Refining a minibinder against a winged helix domain

The starting design is an 84-residue minibinder that lies across a helix and the adjoining loop of its target, a winged helix DNA-binding domain-containing protein from Actinomycetes. Every structure and binding outcome described here is computed, and none is measured.

Target sequence: MTGHEGRGRLDEIIHPVTRLSICGVLAAGPRWVEFSVVRDTVGVSDSVLSKQSRILEDAGYLAVRKGAIGRRPRTWFRLTDEGRTAFTEHLAWLQNAARLTAGQAPADDGDPEN

Starting design: SLPDEIPVELSLEEFKEENGISPKEVLEKKGEIVEVTYKGKTKKALVQPTLFSNIVRLKIEKKTYASVILLKSGAVYQGYREDD

Backbone model:
């Protein structure tokens, strides 16, 4: 990693696959996504989702809303603005890294900046 | 402001009635233009895929999109008007 501008930024909190997937669901789907929907979409247990979402929340990347609909308590997750930015930059870093290591040389030597 | 709209949970039948297209057809038409019902009118929407096979955006010509998570028995659905 040689710079941040134009090439995104690796985020080690987001990079582990489960947390990456949680962020992906929240970035791609509705802005608030209910716990069981995130759990089932990512394909993890309640306890794994609880732990991983707490790590994202502690980093300031995830907001949690609790409520009740009917007789059932409900929890919803949302990326904060900070979390959405960090996730977007993380994906940009991954995309750029994949482009640079695809095995086909770019037309130039690859200015490391985009 | 505050918690934006909590997305609605729709049955498969409710999703089709709201959007004019079934969830199954949406999943089958990723990357394609389909016709949807939006505010009582027929519109063309791009079925924009995501990293997750069951999550798409239905993107309408005027920068408006609905975010959809497709479930076995229904959908979690939120339509937004994207500014500019």
């Amino acid at each position: 990693m040689t710079g941040h501008e134009g090439r995104g930024r690796l985020d080690e909190i987001i990079h582990p696959v489960t947390r990456l997937s949680i962020c992906g669901v929240l970035a791609a789907g509705p802005r608030w996504v209910e716990f069981s929907v995130v759990r089932d979409t990512v394909g993890v247990s309640d306890s794994v989702l609880s732990k991983q979402s707490r790590i994202l929340e502690d980093a300031g990347y995830l907001a949690v809303r609790k409520g009740a609909i009917g007789r059932r308590p409900r929890t919803w997750f949302r990326l904060t603005d900070e979390g959405r930015t960090a996730f977007t930059e993380h994906l940009a870093w991954l995309q750029n890294a994949a482009r640079l290591t695809a095995g086909q040389a770019p037309a130039d030597d690859g200015d490391p900046e985009n | 402001s505050l918690p934006d709209e909590i997305p609605v949970e729709l049955s498969l039948e409710e999703f089709k009635e709201e959007n004019g297209i079934s969830p199954k057809e949406v999943l089958e038409k990723k990357g394609e233009i389909v016709e949807v019902t939006y505010k009582g009118k027929t519109k063309k929407a791009l079925v924009q895929p995501t990293l997750f096979s069951n999550i798409v955006r239905l993107k309408i010509e005027k920068k408006t999109y609905a975010s959809v998570i497709l479930l076995k028995s229904g959908a979690v659905y939120q339509g937004y008007r994207e500014d500019d």

The binder's Phe52, Ile55 and Thr50 cover a helical patch formed by the target's Gly24, Val25, Ala28 and Thr41. Binder Arg57 and Ser67 hydrogen bond to the target backbone from Ala27 to Gly29, while binder Ile69, Val76 and Gln78 cover a stretch including target Pro30, Val33 and Val37. Near the binder's N-terminus, Ile6 rests against the target's Trp76 and Pro7 against its Pro30 and Trp32. Binder Asp4 and Glu9 form salt bridges with target Arg78 and Arg74, respectively.

Each round makes one or more replacements in the binder, starting from the best design so far, and is judged against that design.

Round 1 tries Arg57→Glu, and computed binding stays about level. The arginine's hydrogen bonds to the backbone of target Ala27 and Ala28 give way to simple contact with Ala28. Binder Ser67 and Tyr77 gain backbone partners at target Ala28 and Glu34, while the salt bridge to target Arg74 and some contact with Pro30 disappear. These changes may cancel out, and the starting design stays.

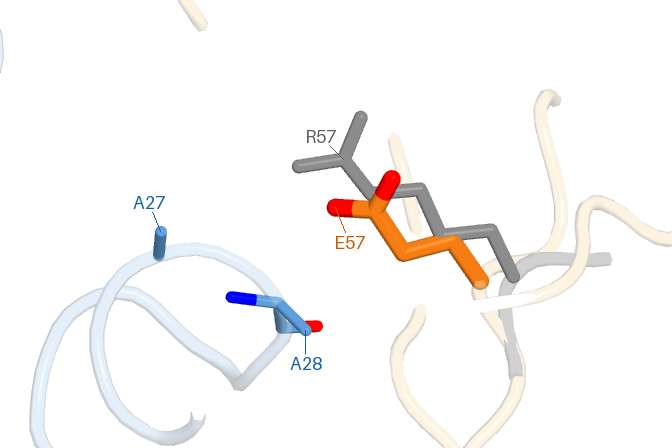
Arg57→Glu beside target Ala27 and Ala28, with the old side chain in gray, the new one in orange and the target's residues in blue. In every panel, a dashed line is a polar contact in that particular model; the discussion ignores those that don't recur across predictions.

In round 2, Phe52→Ser brings a predicted loss. The phenyl ring covers target Gly24, Val25 and Thr41, and with serine in its place the binder cannot be positioned reliably. A small polar side chain, with nothing else changed, probably leaves this patch poorly covered.

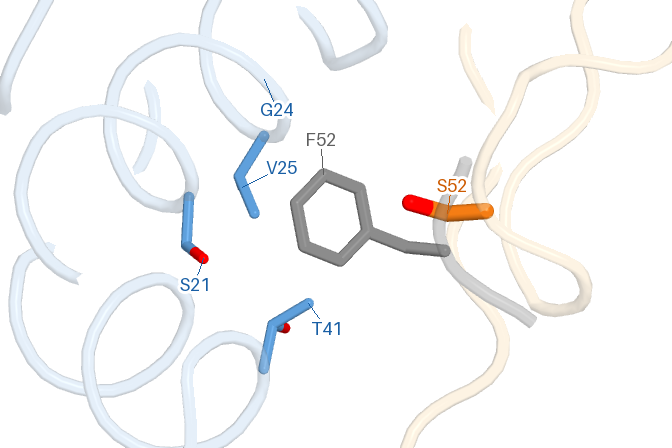
Phe52→Ser with target Ser21, Gly24, Val25 and Thr41.

Round 3 combines Phe52→His + Asn54→Ser + Arg57→Phe, and computed binding falls steeply. No dependable arrangement of the complex emerges. The ring over target Val25 becomes more polar, and position 57 can no longer donate side-chain hydrogen bonds, while binder Asn54 only grazes target Thr41 to begin with. The blame cannot be divided among the three.

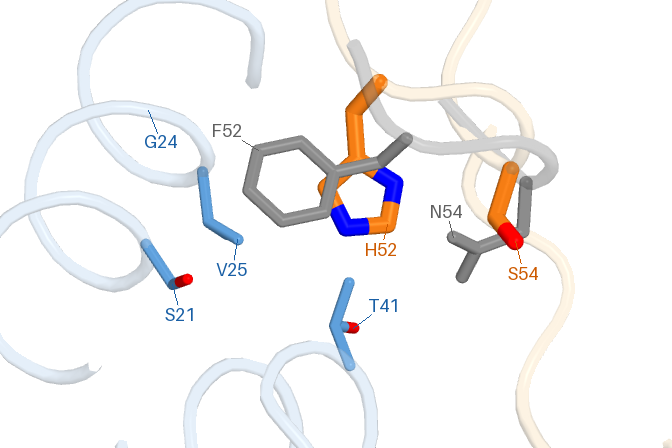
Phe52→His and Asn54→Ser near target Ser21, Gly24, Val25 and Thr41.

With Ile6→Leu + Phe52→Ala + Ile55→Phe in round 4, predicted binding is essentially unchanged. The binder shifts, and its Ala52 only brushes target Thr41. Its new Phe55 adds target Gly29 to the existing Val25 and Ala28 contacts, and its Leu6 reaches Trp32 as well as Trp76. The ring at 52 can therefore go in this combination, perhaps because the other replacements compensate. The starting design is retained.

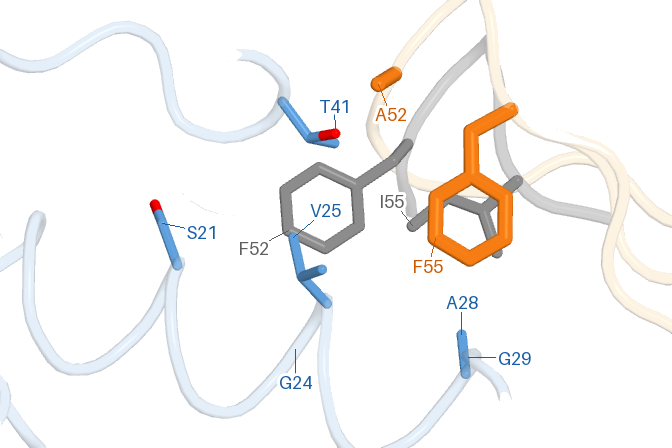
Ile55→Phe and Phe52→Ala with target Gly24, Val25, Ala28, Gly29 and Thr41.

Round 5 introduces Ile55→Leu + Arg57→Pro + Ser67→Arg, for a large predicted loss. The binder's placement becomes uncertain. Proline suits a strand poorly and cannot donate hydrogen bonds, and arginine is bulky for the spot where serine sits against target Gly29 and Pro30. Either could matter, as could the leucine, but this round does not separate them.

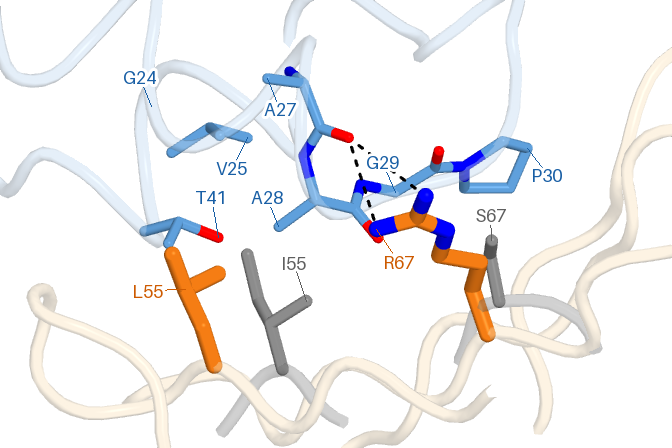
Ser67→Arg and Ile55→Leu near target Val25, Ala28, Gly29 and Pro30.

Glu5→Asp + Glu9→Asp + Gln78→Asn, in round 6, leaves computed binding about where it was. All three shorten a side chain. Binder Asp5, whose predecessor hardly reaches the target, gains a salt bridge to Arg31 and a hydrogen bond to Trp32. Binder Asp9 still pairs with target Arg74 and still sits near the like-charged Glu34. Binder Asn78 gives up the contacts with target Pro30 and Arg31. This looks like an even trade, and it is not kept.

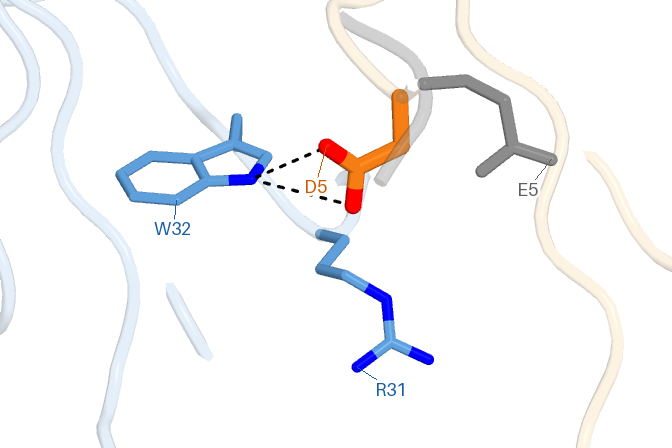
Glu5→Asp with target Arg31 and Trp32.

Round 7 tests Arg57→Gln, and computed binding goes up. Glutamine lies against target Ala28 and hydrogen bonds to its backbone. The binder shifts, its Ser67 also bonds to Ala28, and its Tyr77 meets target Val33 and the Glu34 backbone. The Arg74 salt bridge and some Pro30 contact are lost. Glutamate produces a similar rearrangement without a predicted gain, so the advantage may lie in a neutral amide that can donate a hydrogen bond. This becomes the best design so far.

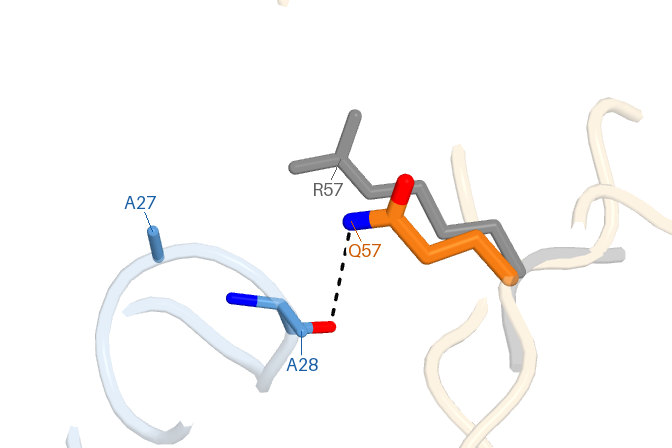
Arg57→Gln beside target Ala27 and Ala28.

In round 8, Phe52→Tyr sends computed binding down. The ring keeps its contacts with target Gly24, Val25 and Thr41 and adds a hydrogen bond to the Ser21 backbone, so the contacts alone do not explain the result. Taking a hydroxyl out of water may cost more than the new bond returns.

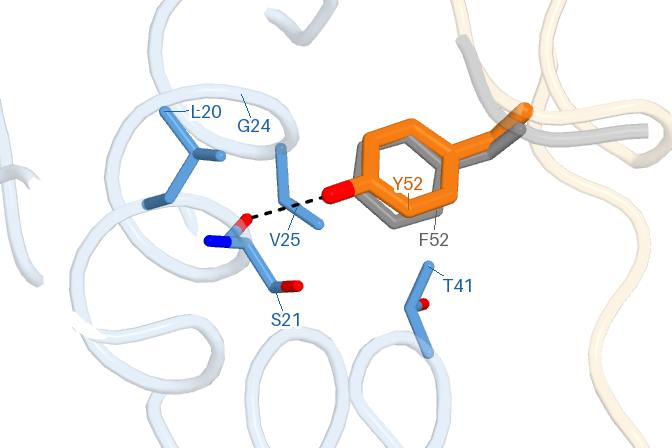
Phe52→Tyr with target Leu20, Ser21, Gly24, Val25 and Thr41.

Round 9 makes the loop replacement Lys72→Thr, and the outcome is a predicted loss. Lysine lies against the target's Asp40, which the shorter threonine scarcely reaches. A long, positive side chain plausibly suits this acidic neighbor better, and a new hydrogen bond from binder Arg81 to the target's Gly29 backbone does not make up the difference.

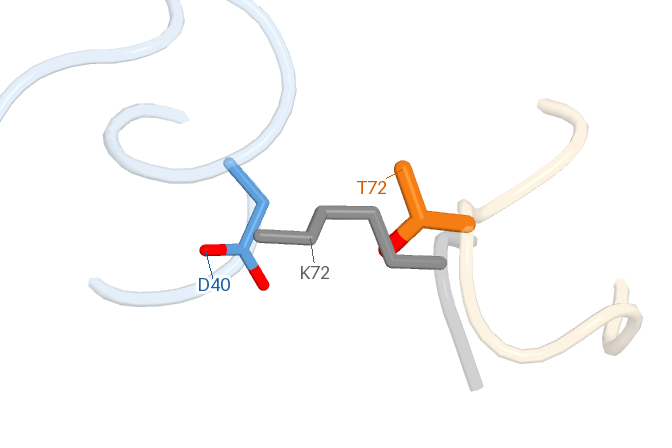
Lys72→Thr beside target Asp40.

Ile6→Leu on its own, in round 10, yields a predicted gain. Isoleucine touches only target Trp76, whereas leucine also reaches Trp32 and Arg65. Binder Tyr77 picks up target Pro30 as well. Leucine is the same size but branches farther from the backbone, which seems to fit the space by the tryptophans better. The design with Leu6 and Gln57 is now the best design so far.

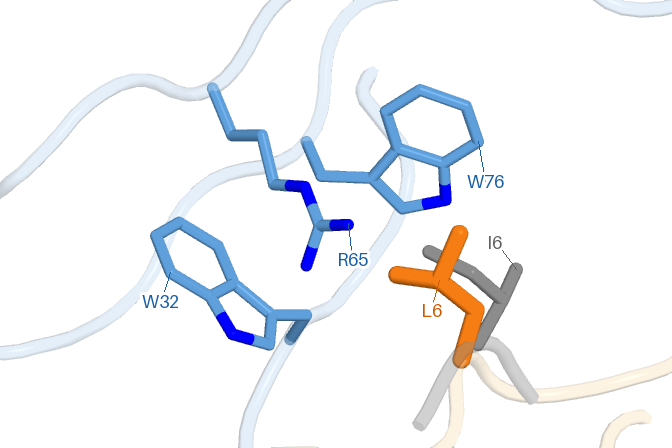
Ile6→Leu among target Trp32, Arg65 and Trp76.

Round 11 enlarges that side chain with Leu6→Phe, and computed binding drops. Phenylalanine meets the same target residues, Trp32, Arg65 and Trp76, so no missing contact accounts for this. A flat, rigid ring may simply fit less comfortably than leucine.

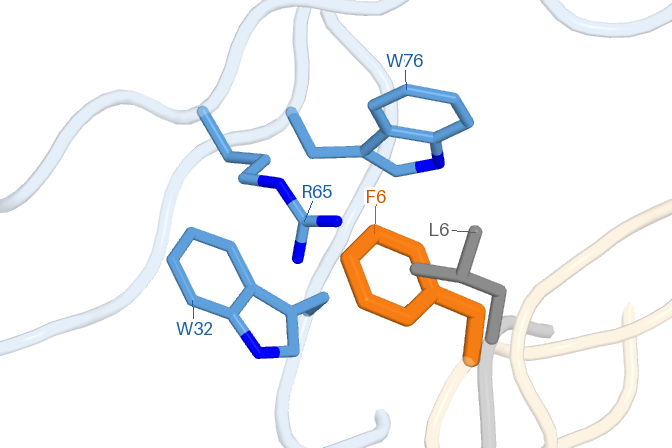
Leu6→Phe among target Trp32, Arg65 and Trp76.

A large predicted loss follows Gln57→Ser in round 12. Serine makes no lasting contact with the target, and the hydrogen bonds from binder positions 57 and 67 to the Ala28 backbone both vanish. Binder Phe52 and Ile69 gain contact with target Ala28 and Pro30, respectively, but apparently too little to compensate. Serine is probably too short to do what glutamine does here.

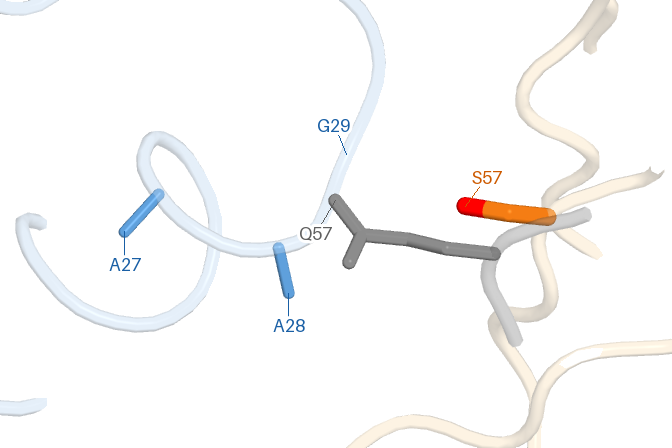
Gln57→Ser near target Ala27, Ala28 and Gly29.

In round 13, Arg81→Ser lowers computed binding. The binder's arginine sits near the target's Arg84, so removing it might be expected to relieve repulsion. Yet serine finds no stable partner, and the interface rearranges: binder Gln57 and Ser67 lose contacts with target Ala28, and binder Tyr77 leaves Pro30, although some starting contacts return, including the Arg74 salt bridge. The arginine may help hold the binder in register.

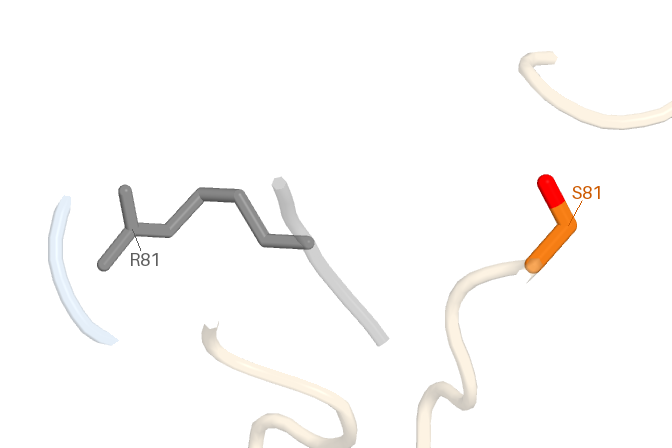
Arg81→Ser, with the old binder laid onto the new pose and no target residue close enough to be drawn.

Round 14 applies Thr50→Ile + Phe52→Asp + Arg81→Gln, and computed binding goes down sharply. The complex has no trustworthy geometry. Position 50 borders target Ala28, and a charge at 52 would face the largely nonpolar Gly24 and Val25 patch. That charge is a reasonable suspect, but losing the binder's Arg81 is another, and no replacement is isolated.

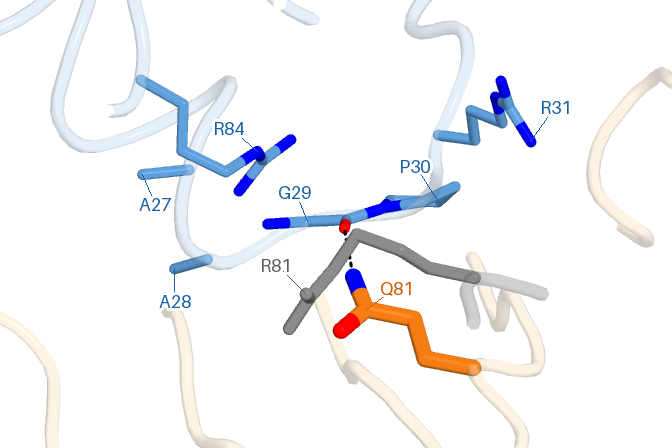
Arg81→Gln near target Ala27 through Arg31 and Arg84.

Arg81→Tyr gives a predicted loss in round 15. Tyrosine removes the like-charge pairing with target Arg84 and rests against target Arg31, but neighboring binder Tyr80 loses its backbone-to-backbone hydrogen bond with Arg31. Neither a small nor an aromatic side chain matches arginine here, which suggests that its reach and polar tip outweigh the nearby positive charge.

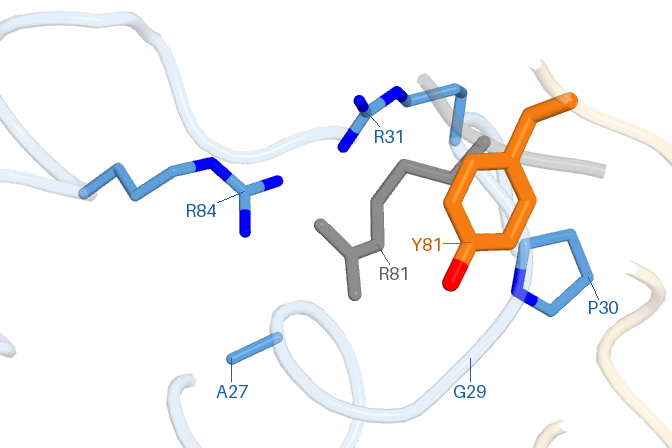
Arg81→Tyr with target Ala27, Gly29, Pro30, Arg31 and Arg84.

Round 16 brings together Pro3→Ala + Glu9→Tyr + Val26→Leu, and computed binding rises. None of the three old side chains holds a consistent target contact at this stage. Binder Tyr9 now hydrogen bonds to target Glu34, binder Ala3 skims Arg31 and Trp32, and binder Leu26, in a helix, makes no regular contact. Elsewhere, binder Tyr77 and Arg81 gain bonds to the backbone of target Trp32 and Ala28, respectively, and binder Ile69 returns to Pro30, while binder Gln57 lets go of Ala28.

Exchanging an acid for a hydrogen-bond donor near Glu34 makes chemical sense, but the credit belongs to the set. All three replacements are carried into the best design so far.

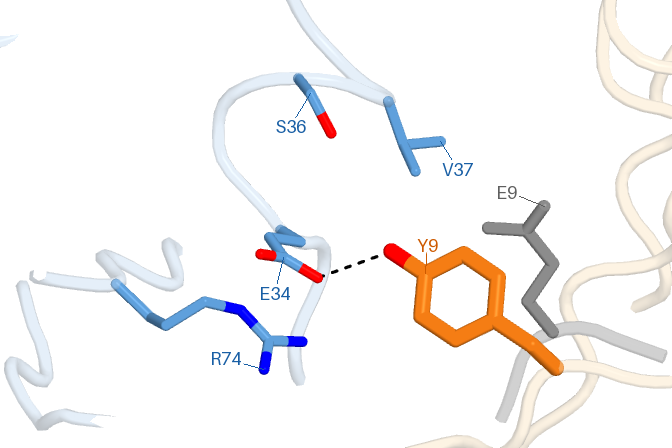
Glu9→Tyr with target Glu34, Ser36, Val37 and Arg74.

In round 17, Ile55→Leu results in a predicted loss. Both side chains touch target Ala28, and binder Gln57 regains contact there. However, the new hydrogen bonds from binder Tyr77 and Arg81 disappear, along with the contact between binder Ile69 and target Pro30. The altered shape in this strand appears to disturb the fit farther along the interface.

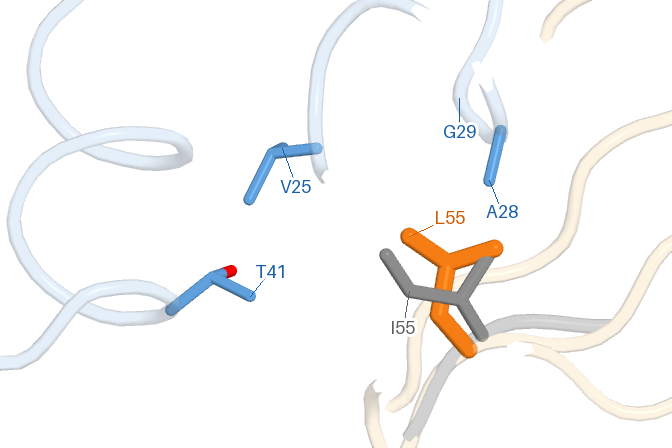
Ile55→Leu with target Val25, Ala28, Gly29 and Thr41.

Round 18 tries Leu6→Trp + Pro7→Asn + Ile55→Ala, and predicted binding is much weaker. The binder has no well-defined position. The set adds bulk by the target's tryptophans, puts a polar group where proline meets target Pro30 and Trp32, and trims the side chain over Ala28. Any of these could contribute.

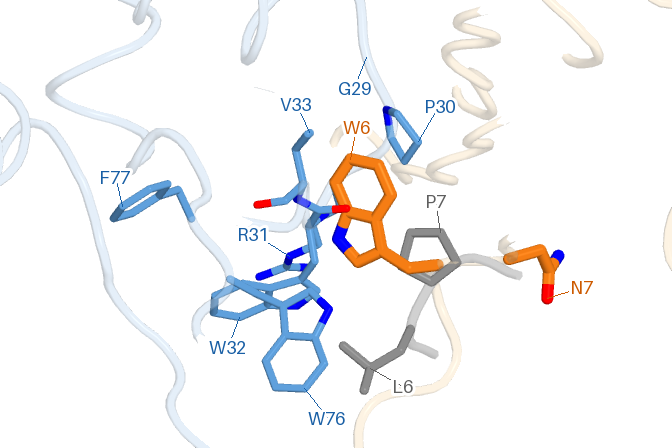
Leu6→Trp and Pro7→Asn near target Pro30, Trp32 and Trp76, with the variant laid onto the earlier design's pose.

With Ser67→Phe + Arg81→Val + Glu82→Arg in round 19, the predicted loss is large. Again the placement is unreliable. In the best design so far, binder Ser67 and Arg81 both hydrogen bond to the target backbone around Ala28 and Gly29, which phenylalanine and valine side chains cannot do. Binder Glu82 has no persistent partner on the target. Losing those bonds is a plausible cause, though the individual effects are unresolved.

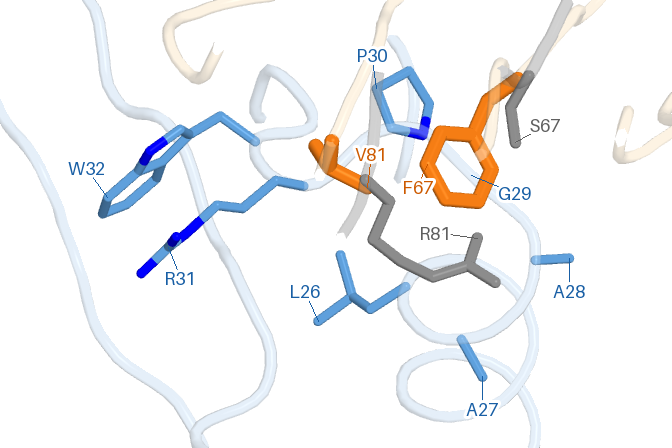
Arg81→Val and Ser67→Phe near target Ala27 through Trp32, with the variant laid onto the earlier design's pose.

The overall best is the round 16 design, carrying Pro3→Ala + Ile6→Leu + Glu9→Tyr + Val26→Leu + Arg57→Gln. Its computed binding is far stronger than that of the starting design, and its interface is predicted with confidence.

Final design: SLADELPVYLSLEEFKEENGISPKELLEKKGEIVEVTYKGKTKKALVQPTLFSNIVQLKIEKKTYASVILLKSGAVYQGYREDD

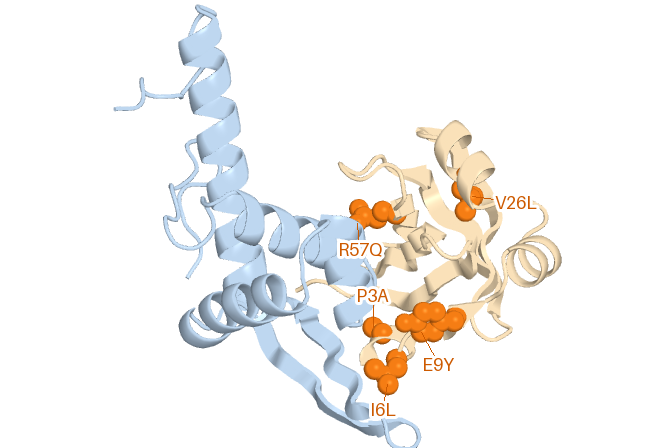
The whole final complex, with the target in pale blue, the binder in pale orange and the side chains that differ from the start as orange spheres.

For this target, the predictions favor a binder that hydrogen bonds to the exposed backbone from Ala27 to Glu34 and covers the nonpolar surfaces around it. The binder's small Ser67 and long Arg81 serve the Ala27 to Gly29 end, while its Tyr80 backbone and Tyr77 serve the target's Arg31, Trp32 and Glu34. Glutamine is the preferred residue among those tried at binder position 57, although it has no steady target contact in the final model.

On the nonpolar surfaces, the predictions favor shape over sheer size: leucine at binder position 6 by the target's tryptophans, phenylalanine at 52 over Gly24 and Val25, and isoleucine at 55 against Ala28. Binder Pro7, Ile69 and Tyr77 complete the cover of target Pro30. At the edges, the favored design places Lys72 by the target's Asp40 and Tyr9 by its Glu34, the latter supported only as part of a set.

The predictions argue against serine or tyrosine at binder position 52, phenylalanine at 6, leucine at 55, serine at 57 and threonine at 72. Bulky residues at 67 also fare badly, though they are tested only in combinations. The binder's Arg81 is best left in place despite its like-charged neighbor on the target, since every variant without it is predicted to bind more weakly.